# A nanobody against a YlbF family regulator

The target was a YlbF family regulator from a Lachnospiraceae bacterium, possibly one domain of the full protein.

Target sequence: MSSIQKSTEDLIESVKSGAAYRRYRKCEKALKKYPGLSEKLDKLRGDIYRLYDGSNSEELLENTEELQRMYQEMHKIPEVNAYLEAETELILQVRNIYRRLVGEVGIEPPDM

The binder was a nanobody of 125 residues, numbered sequentially here like the target.

Starting design: QVQLVETGGGLVQTGGSLRLSCKASGRTSDISIMGWFRQAPGKERDFVAKIYWKNDSTTYADSVKGRFTISRDNASNMVYLLMNNLKPEDTAVYYCAAVVIAMRGGIPREFGVYWGQGTQVTVSS

Modelled complex:
Amino acid sequence: MSSIQKSTEDLIESVKSGAAYRRYRKCEKALKKYPGLSEKLDKLRGDIYRLYDGSNSEELLENTEELQRMYQEMHKIPEVNAYLEAETELILQVRNIYRRLVGEVGIEPPDM
Amino acid sequence: QVQLVETGGGLVQTGGSLRLSCKASGRTSDISIMGWFRQAPGKERDFVAKIYWKNDSTTYADSVKGRFTISRDNASNMVYLLMNNLKPEDTAVYYCAAVVIAMRGGIPREFGVYWGQGTQVTVSS
């Protein structure tokens, strides 16, 4: 096993033993207690993302008021909000690790 | 909160032209899409045209392709709809819309759809 491989495994275990990861997993379990909710949330986020990146159909754009109502209803569920906050926090932790790595190694992308 | 105000509607003869304007104000930094919709009496609101804020990509409903042009002014948060070769079936109230999407960590965390009050376009025979 290379020293990079070993350090990578240690970093992964550190992330998985951290508070952000444990909170994410707890929130994920709480969300799964609602039948079908995670699937509905995934579909909603996917539709919003297609609006954001421009890959949407005309039908999706015509139904934006319904999409807005679904978004509002979803965010009334405390477990949804907790899950999304925990997910965001974990993603930002991982992005910070990446940013630190590329900065210290000196390989930052040109559009930084 | 985003506020939208449409101007430029009116009465025009078949074959004529109009230019609609929409000014966005308020929290405009996360606007992802602006567009135009229309609603004829007794009908549902129909898509007309949209423009993506980040790359100016445009899309049109089939019924208006080649006749209508959506554009924007990068500095002023203005969106325009130039309507040429107007037909009686284009008669409707025209609404400006803005879709606001705020991303955090690559995830859509805020989503809102805002509408103007509409401007009447009437195309006479």

The site was mostly helical, combining a hydrophobic patch (target Ile48, Leu51, Leu67 and Tyr71), a loop containing Gly54 and Asn56, an acidic stretch around Glu65, and a helix running through Ile91 and Tyr98. All structures and binding outcomes were computed, and none was checked by measurement. Each round modified the running best, and its changes were carried forward only where stated.

## The helical face and adjoining loop

Round 1 put leucine in place of both Arg109 and Val113 in the binder's CDR3. Arg109 had made a backbone hydrogen bond to target Tyr71 and touched Leu84, while Val113 lay against target Thr64 and Gln68. The pair seemed to do nothing for predicted binding. Leu109 kept the backbone bond and Leu113 added contact with target Glu65, but binder Trp115 lost its hydrogen bond to that glutamate.

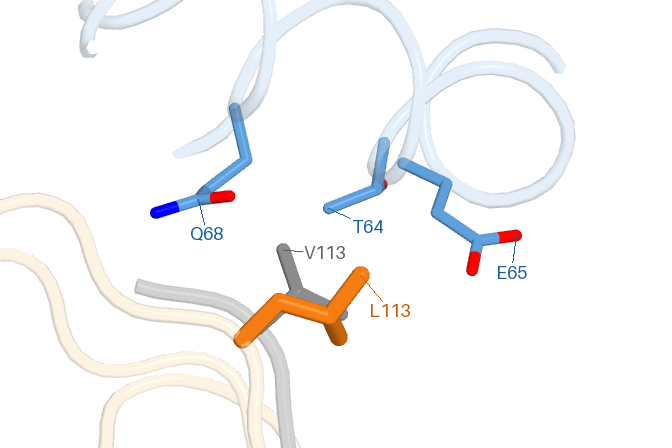
Leucine in place of Val113 near target Thr64, Glu65 and Gln68, with the old side chain gray, the new one orange and the target blue. Here and below, any dashes link polar atoms that lie close in one sampled model; the description keeps to bonds found in a majority of the models.

Round 2 placed lysine at binder Tyr52 in CDR2 and arginine at Gly105 in CDR3. The tyrosine had hydrogen-bonded to target Asn56 and the Leu51 backbone, and the glycine had grazed target Ile91, Leu92 and Arg95. If both changes were made, binding would probably be severely compromised. No reliable pose emerged to show why.

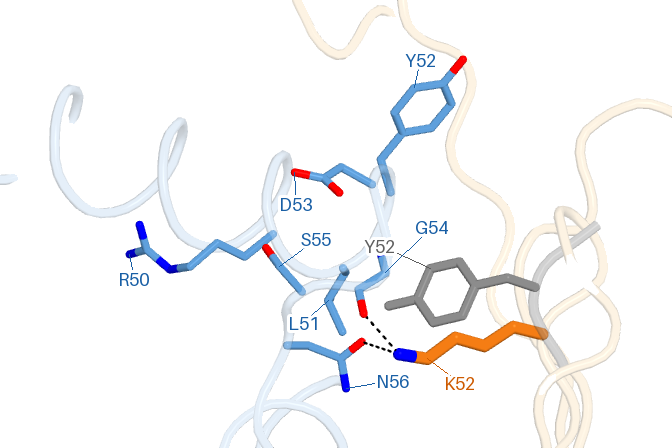
Lysine in place of binder Tyr52, with target residues Arg50 through Asn56.

Round 3 tried tryptophan in place of binder Ile101, a CDR3 residue nestled against target Ile48, Leu51 and Tyr52. Against the running best, the variant lost heavily on predicted affinity. It could not be placed with confidence, perhaps because the indole was too bulky for that space.

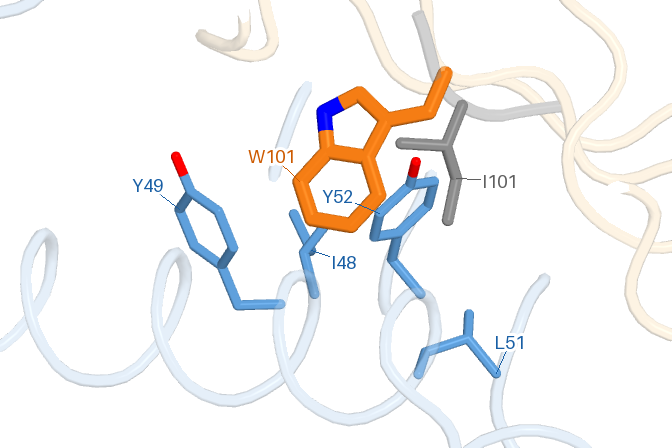
Tryptophan in place of Ile101, beside target Ile48, Tyr49, Leu51 and Tyr52.

Round 4 put aspartate in place of binder Phe111, the CDR3 ring resting on target Ile48, Leu51, Leu67, Gln68 and Tyr71. The result was a probable impairment, and a large one. The complex had no dependable structure, plausibly because a short, charged group could neither fill the hydrophobic patch nor tolerate burial there.

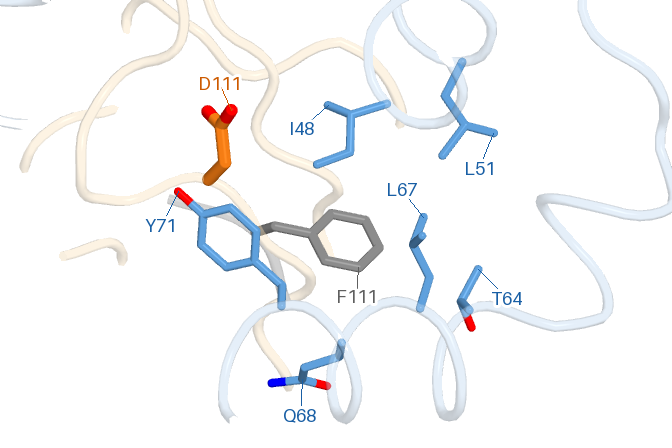
Aspartate in place of Phe111, among target Ile48, Leu51, Leu67 and Tyr71.

Round 5 combined arginine in place of binder Gly105, which had skimmed the target's Ile91 helix, with glycine in place of Pro108, which had contacted target Arg45 and Ile48. Versus the running best, this was probably the weaker binder. Arg105 reached target Leu92 and made a backbone hydrogen bond to Arg95, but Gly108 held no lasting contact. Losing proline may have loosened CDR3, though either change could have been responsible.

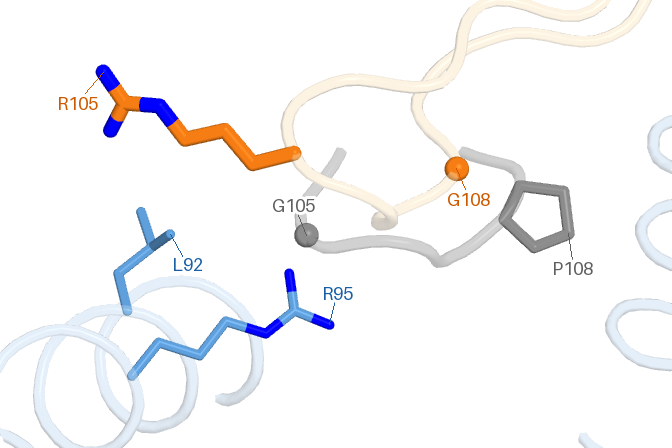
Arginine in place of Gly105 and glycine in place of Pro108, with target Leu92 and Arg95.

Round 6 tested lysine alone in place of binder Tyr52, the partner of target Leu51, Gly54 and Asn56. The change seemed to leave predicted binding where it was. Lysine still touched target Gly54 and bonded to the backbone of target Tyr52, apparently a fair exchange. It therefore could not explain round 2 by itself.

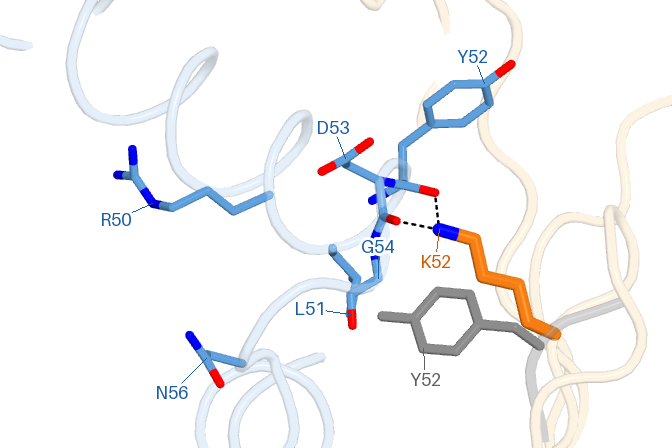
Lysine in place of binder Tyr52, near target Leu51, Tyr52, Gly54 and Asn56.

Round 7 put arginine in place of binder Lys50 in CDR2, which had bonded to target Asn56 and touched Leu61, and tyrosine in place of Arg109, beside target Tyr71. With both made, binding would probably be about the same. Each new residue only brushed the target, suggesting that the old contacts were dispensable in this pose.

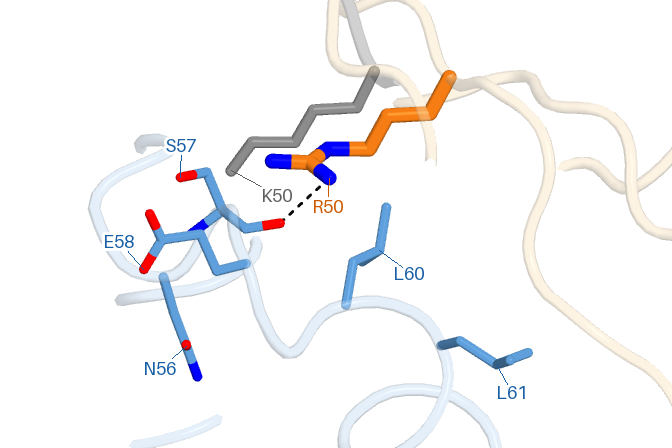
Arginine in place of Lys50, near target Asn56, Ser57, Glu58 and Leu61.

Round 8 placed tryptophan at binder Lys54, a CDR2 residue lightly touching target Tyr52 and Asp53, and glutamine at Phe111 on the hydrophobic patch. The variant lost badly to the running best on predicted affinity and yielded no trustworthy pose. A polar residue at 111 echoed round 4, but the tryptophan may also have contributed.

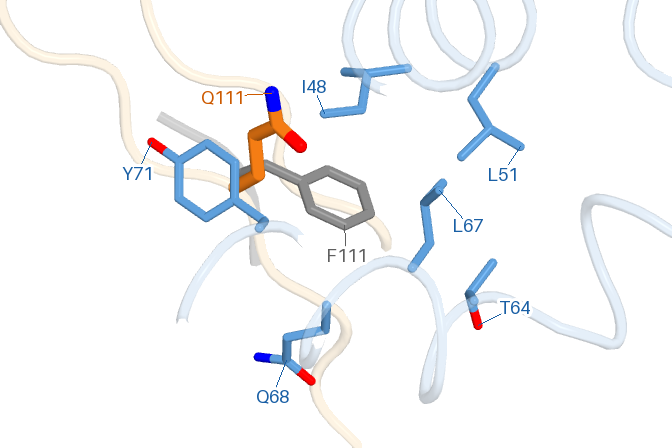
Glutamine in place of Phe111, with target Ile48, Leu51, Leu67 and Tyr71.

Round 9 tried isoleucine in place of binder Val99, a CDR3 residue without stable target contact, and leucine in place of Arg109, beside target Tyr71 and Leu84. For predicted binding, this was a probable wash. Ile99 just reached target Thr64, and Leu109 preserved the Tyr71 bond, as expected of a bond made by the backbone.

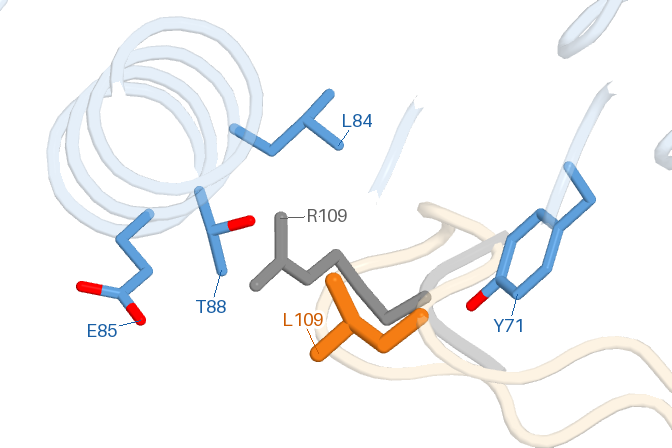
Leucine in place of Arg109, near target Tyr71, Leu84, Glu85 and Thr88.

Round 10 paired histidine in place of binder Tyr52, at target Leu51 and Asn56, with leucine in place of Arg109, at target Tyr71. This variant was probably the stronger binder, and it became the running best. The smaller ring kept both hydrogen bonds, and Leu109 kept its backbone bond. Binder Val99 and Phe111 gained contact with target Thr64, while binder Arg45 lost its salt bridge to target Glu65. The interface may have seated better, though neither change was tested alone.

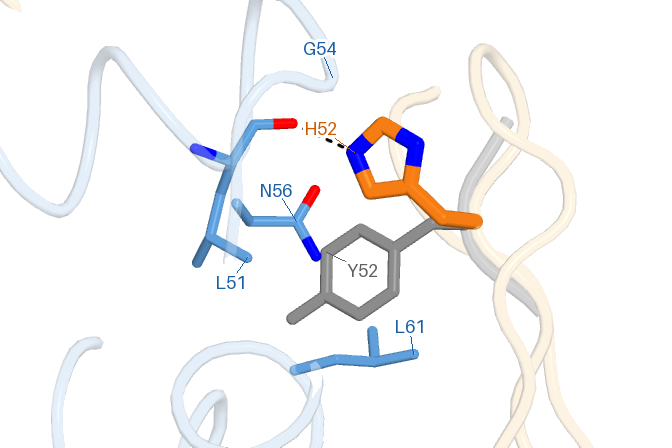
Histidine in place of binder Tyr52, with target Leu51, Gly54, Asn56 and Leu61.

## CDR2 and the target's loop region

Round 11 put aspartate in place of binder Asn55, which in the running best hydrogen-bonded to target Asn56 and the Gly54 backbone. The change seemed to hurt predicted binding. Asp55 had no lasting contact, and binder His52 lost its bond to target Leu51. Aspartate lacks the amide's hydrogen-bond donor, and its charge probably suited this acidic region poorly.

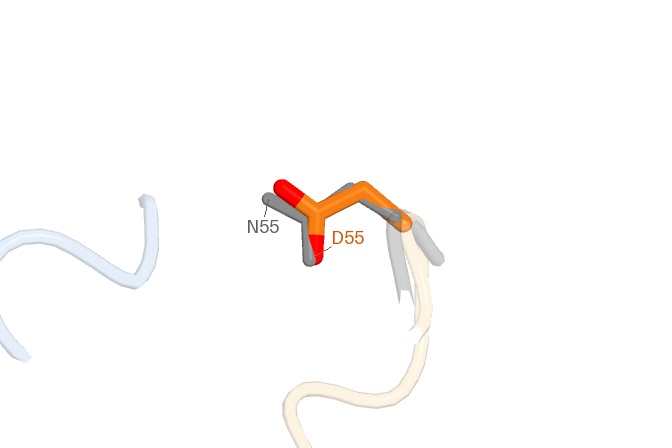
Aspartate in place of Asn55, with no target residue near enough to draw.

Round 12 tried methionine in place of binder Lys54, which by then bonded to the backbone of target Tyr52 and lay against Tyr52 and Asp53. If this change were made, binding would probably be compromised. Methionine kept only its packing against the tyrosine, suggesting that length could not substitute for the charged amine.

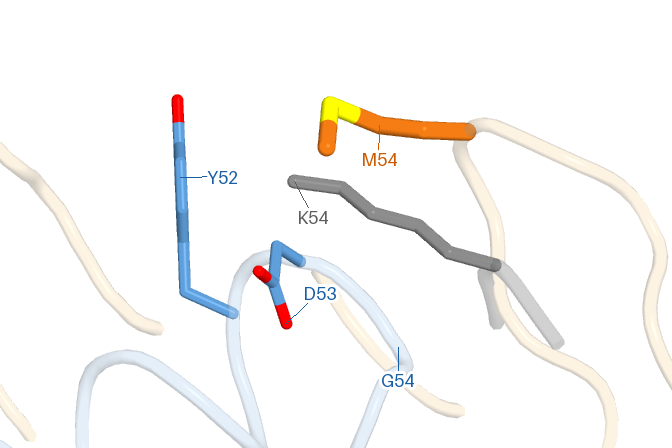
Methionine in place of Lys54, beside target Tyr52, Asp53 and Gly54.

Round 13 put valine in place of binder Met103, which lay on target Tyr49 and Tyr52, and methionine in place of Leu109, bonded to target Tyr71. The variant tied with the running best on predicted affinity. Val103 still reached both tyrosines, and Met109 traded its bond for contact with target Thr88. Both positions appeared tolerant of these nonpolar swaps.

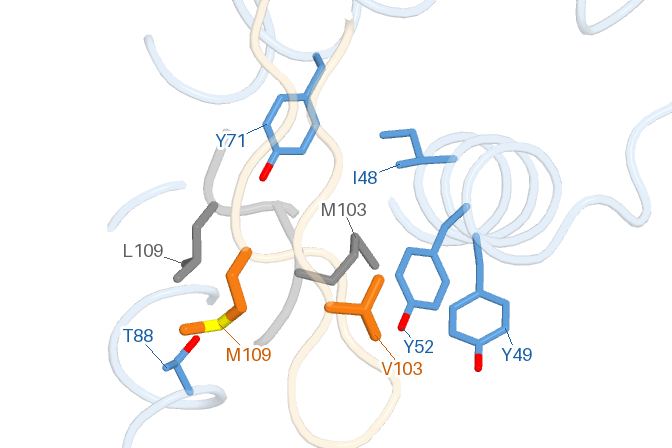
Valine in place of Met103 and methionine in place of Leu109, with target Tyr49, Tyr52, Tyr71 and Thr88.

Round 14 placed valine at binder Lys54, the neighbor of target Tyr52 and Asp53. The outcome was a probable impairment of binding. Valine made no persistent contact and, like methionine, had no amine to offer the target backbone, which likely explained both losses.

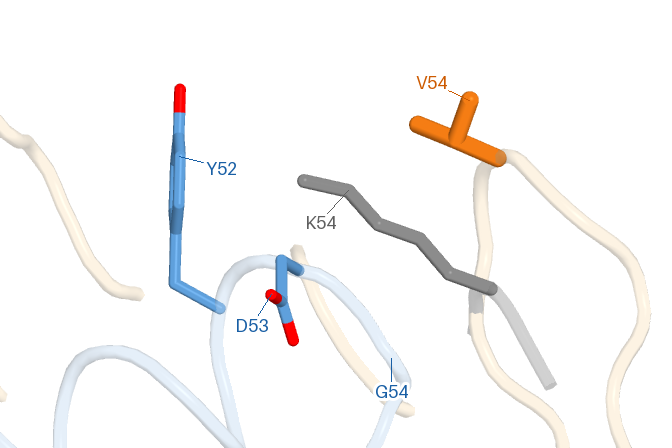
Valine in place of Lys54, near target Tyr52, Asp53 and Gly54.

## The hydrophobic patch and its surroundings

Round 15 put asparagine in place of binder Gly112, a CDR3 residue grazing target Gln68. Versus the running best, this was probably the stronger binder, and it was carried forward. Asn112 touched Gln68 just as lightly, so the contacts did not explain the gain.

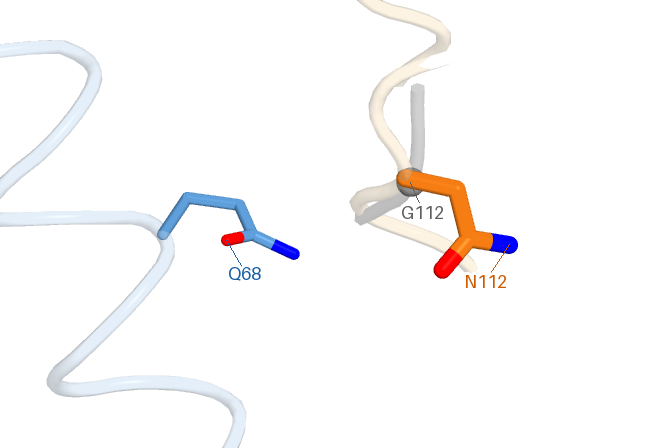
Asparagine in place of Gly112, beside target Gln68.

Round 16 combined glycine in place of binder Lys50 with phenylalanine in place of Ile101. Lys50 by then formed a salt bridge with target Glu65 and bonded to the Leu61 and Glu62 backbone, while Ile101 rested on target Leu51 and Tyr52. The pair seemed to hurt predicted binding greatly. Phe101 added contact with target Ile48, but Gly50 held nothing, and binder His52 and Lys54 each lost a hydrogen bond. The missing lysine, the larger ring or both may have unsettled CDR2.

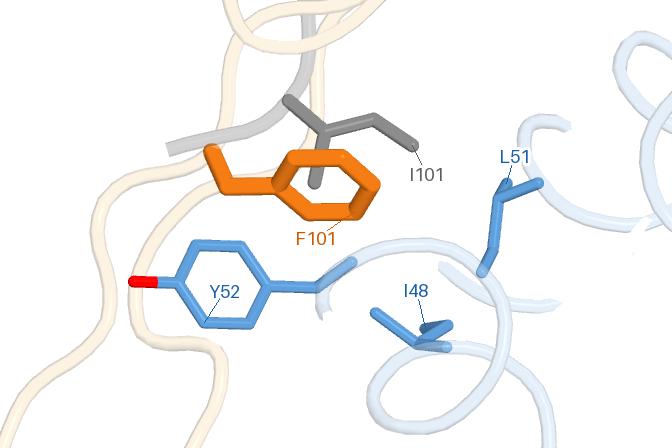
Phenylalanine in place of Ile101, with target Ile48, Leu51 and Tyr52.

Round 17 tried tryptophan in place of binder Phe111, which covered target Ile48, Thr64, Leu67, Gln68 and Tyr71. With this change, binding would probably be weakened. Tryptophan touched the same residues but lost a backbone hydrogen bond to target Gln68, and binder Val99 left target Thr64. With the polar variants, this suggested a patch that favored a hydrophobic ring of phenylalanine's size.

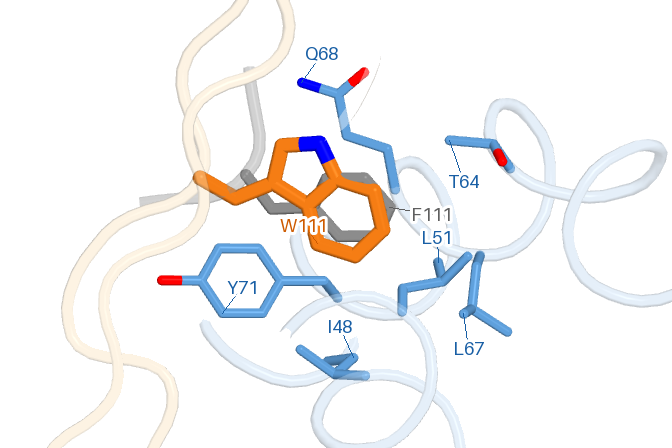
Tryptophan in place of Phe111, among target Ile48, Thr64, Leu67, Gln68 and Tyr71.

Round 18 put phenylalanine in place of binder Arg104, a CDR3 residue in slight contact with target Thr88. The variant won on predicted affinity and became the running best. Phe104 settled against target Ile91, Val94, Arg95 and Tyr98, and binder Leu109 reached target Leu92. Covering this largely nonpolar surface probably outweighed the losses elsewhere, including the bond from binder His52 to target Asn56.

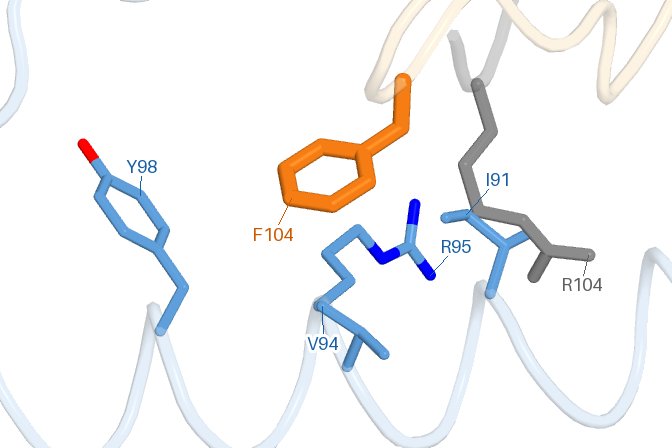
Phenylalanine in place of Arg104, against target Ile91, Val94, Arg95 and Tyr98.

Round 19 placed leucine at both binder Trp53, a CDR2 residue with no regular target contact, and Val113, which touched target Gln68. The result was a probable improvement in binding, and both changes were kept. Leu53 stayed clear of the target and Leu113 only skimmed target Glu65 and Gln68, but binder His52 regained its bond to target Asn56. The benefit may have been indirect and could not be assigned to either leucine.

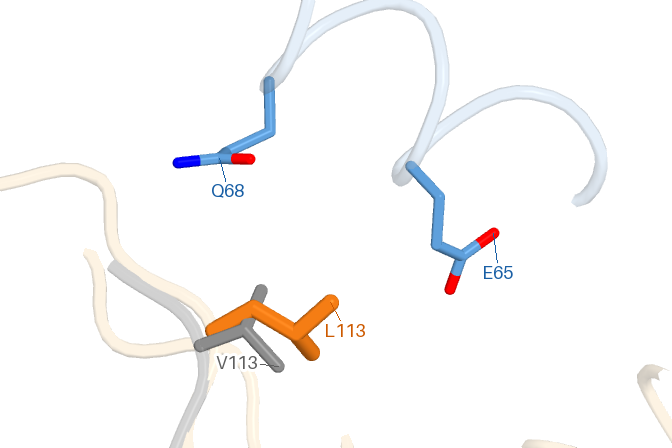
Leucine in place of Val113, near target Glu65 and Gln68.

## The whole interface

The best design overall came from round 19 and carried His52, Leu53, Phe104, Leu109, Asn112 and Leu113. It was predicted to bind far better than the starting design, with a confidently modelled interface.

Final design: QVQLVETGGGLVQTGGSLRLSCKASGRTSDISIMGWFRQAPGKERDFVAKIHLKNDSTTYADSVKGRFTISRDNASNMVYLLMNNLKPEDTAVYYCAAVVIAMFGGIPLEFNLYWGQGTQVTVSS

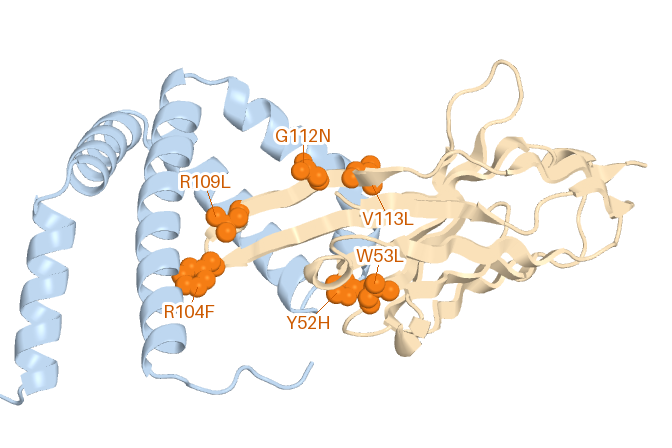
The final complex, with the target pale blue, the binder pale orange and the side chains that differ from the start as orange spheres.

The predictions favored a hydrophobic CDR3 on the target's helices. That meant phenylalanine at binder 111 over target Ile48, Leu67 and Tyr71, isoleucine at binder 101 against target Leu51 and Tyr52, and phenylalanine at binder 104 on target Ile91, Val94 and Tyr98. Binder positions 103 and 109 were more forgiving.

In CDR2 they favored hydrogen-bond donors: binder Lys54 for the target Tyr52 backbone, and binder His52 and Asn55 for the region around target Asn56. Binder Lys50 paired with target Glu65, though its contribution was never isolated.

The predictions argued against aromatic bulk at binder 101, polar residues or tryptophan at 111, nonpolar residues at 54 and aspartate at 55. Arginine at binder 105 and glycine at 108 or 50 appeared only in losing combinations, so they remained suspect rather than ruled out.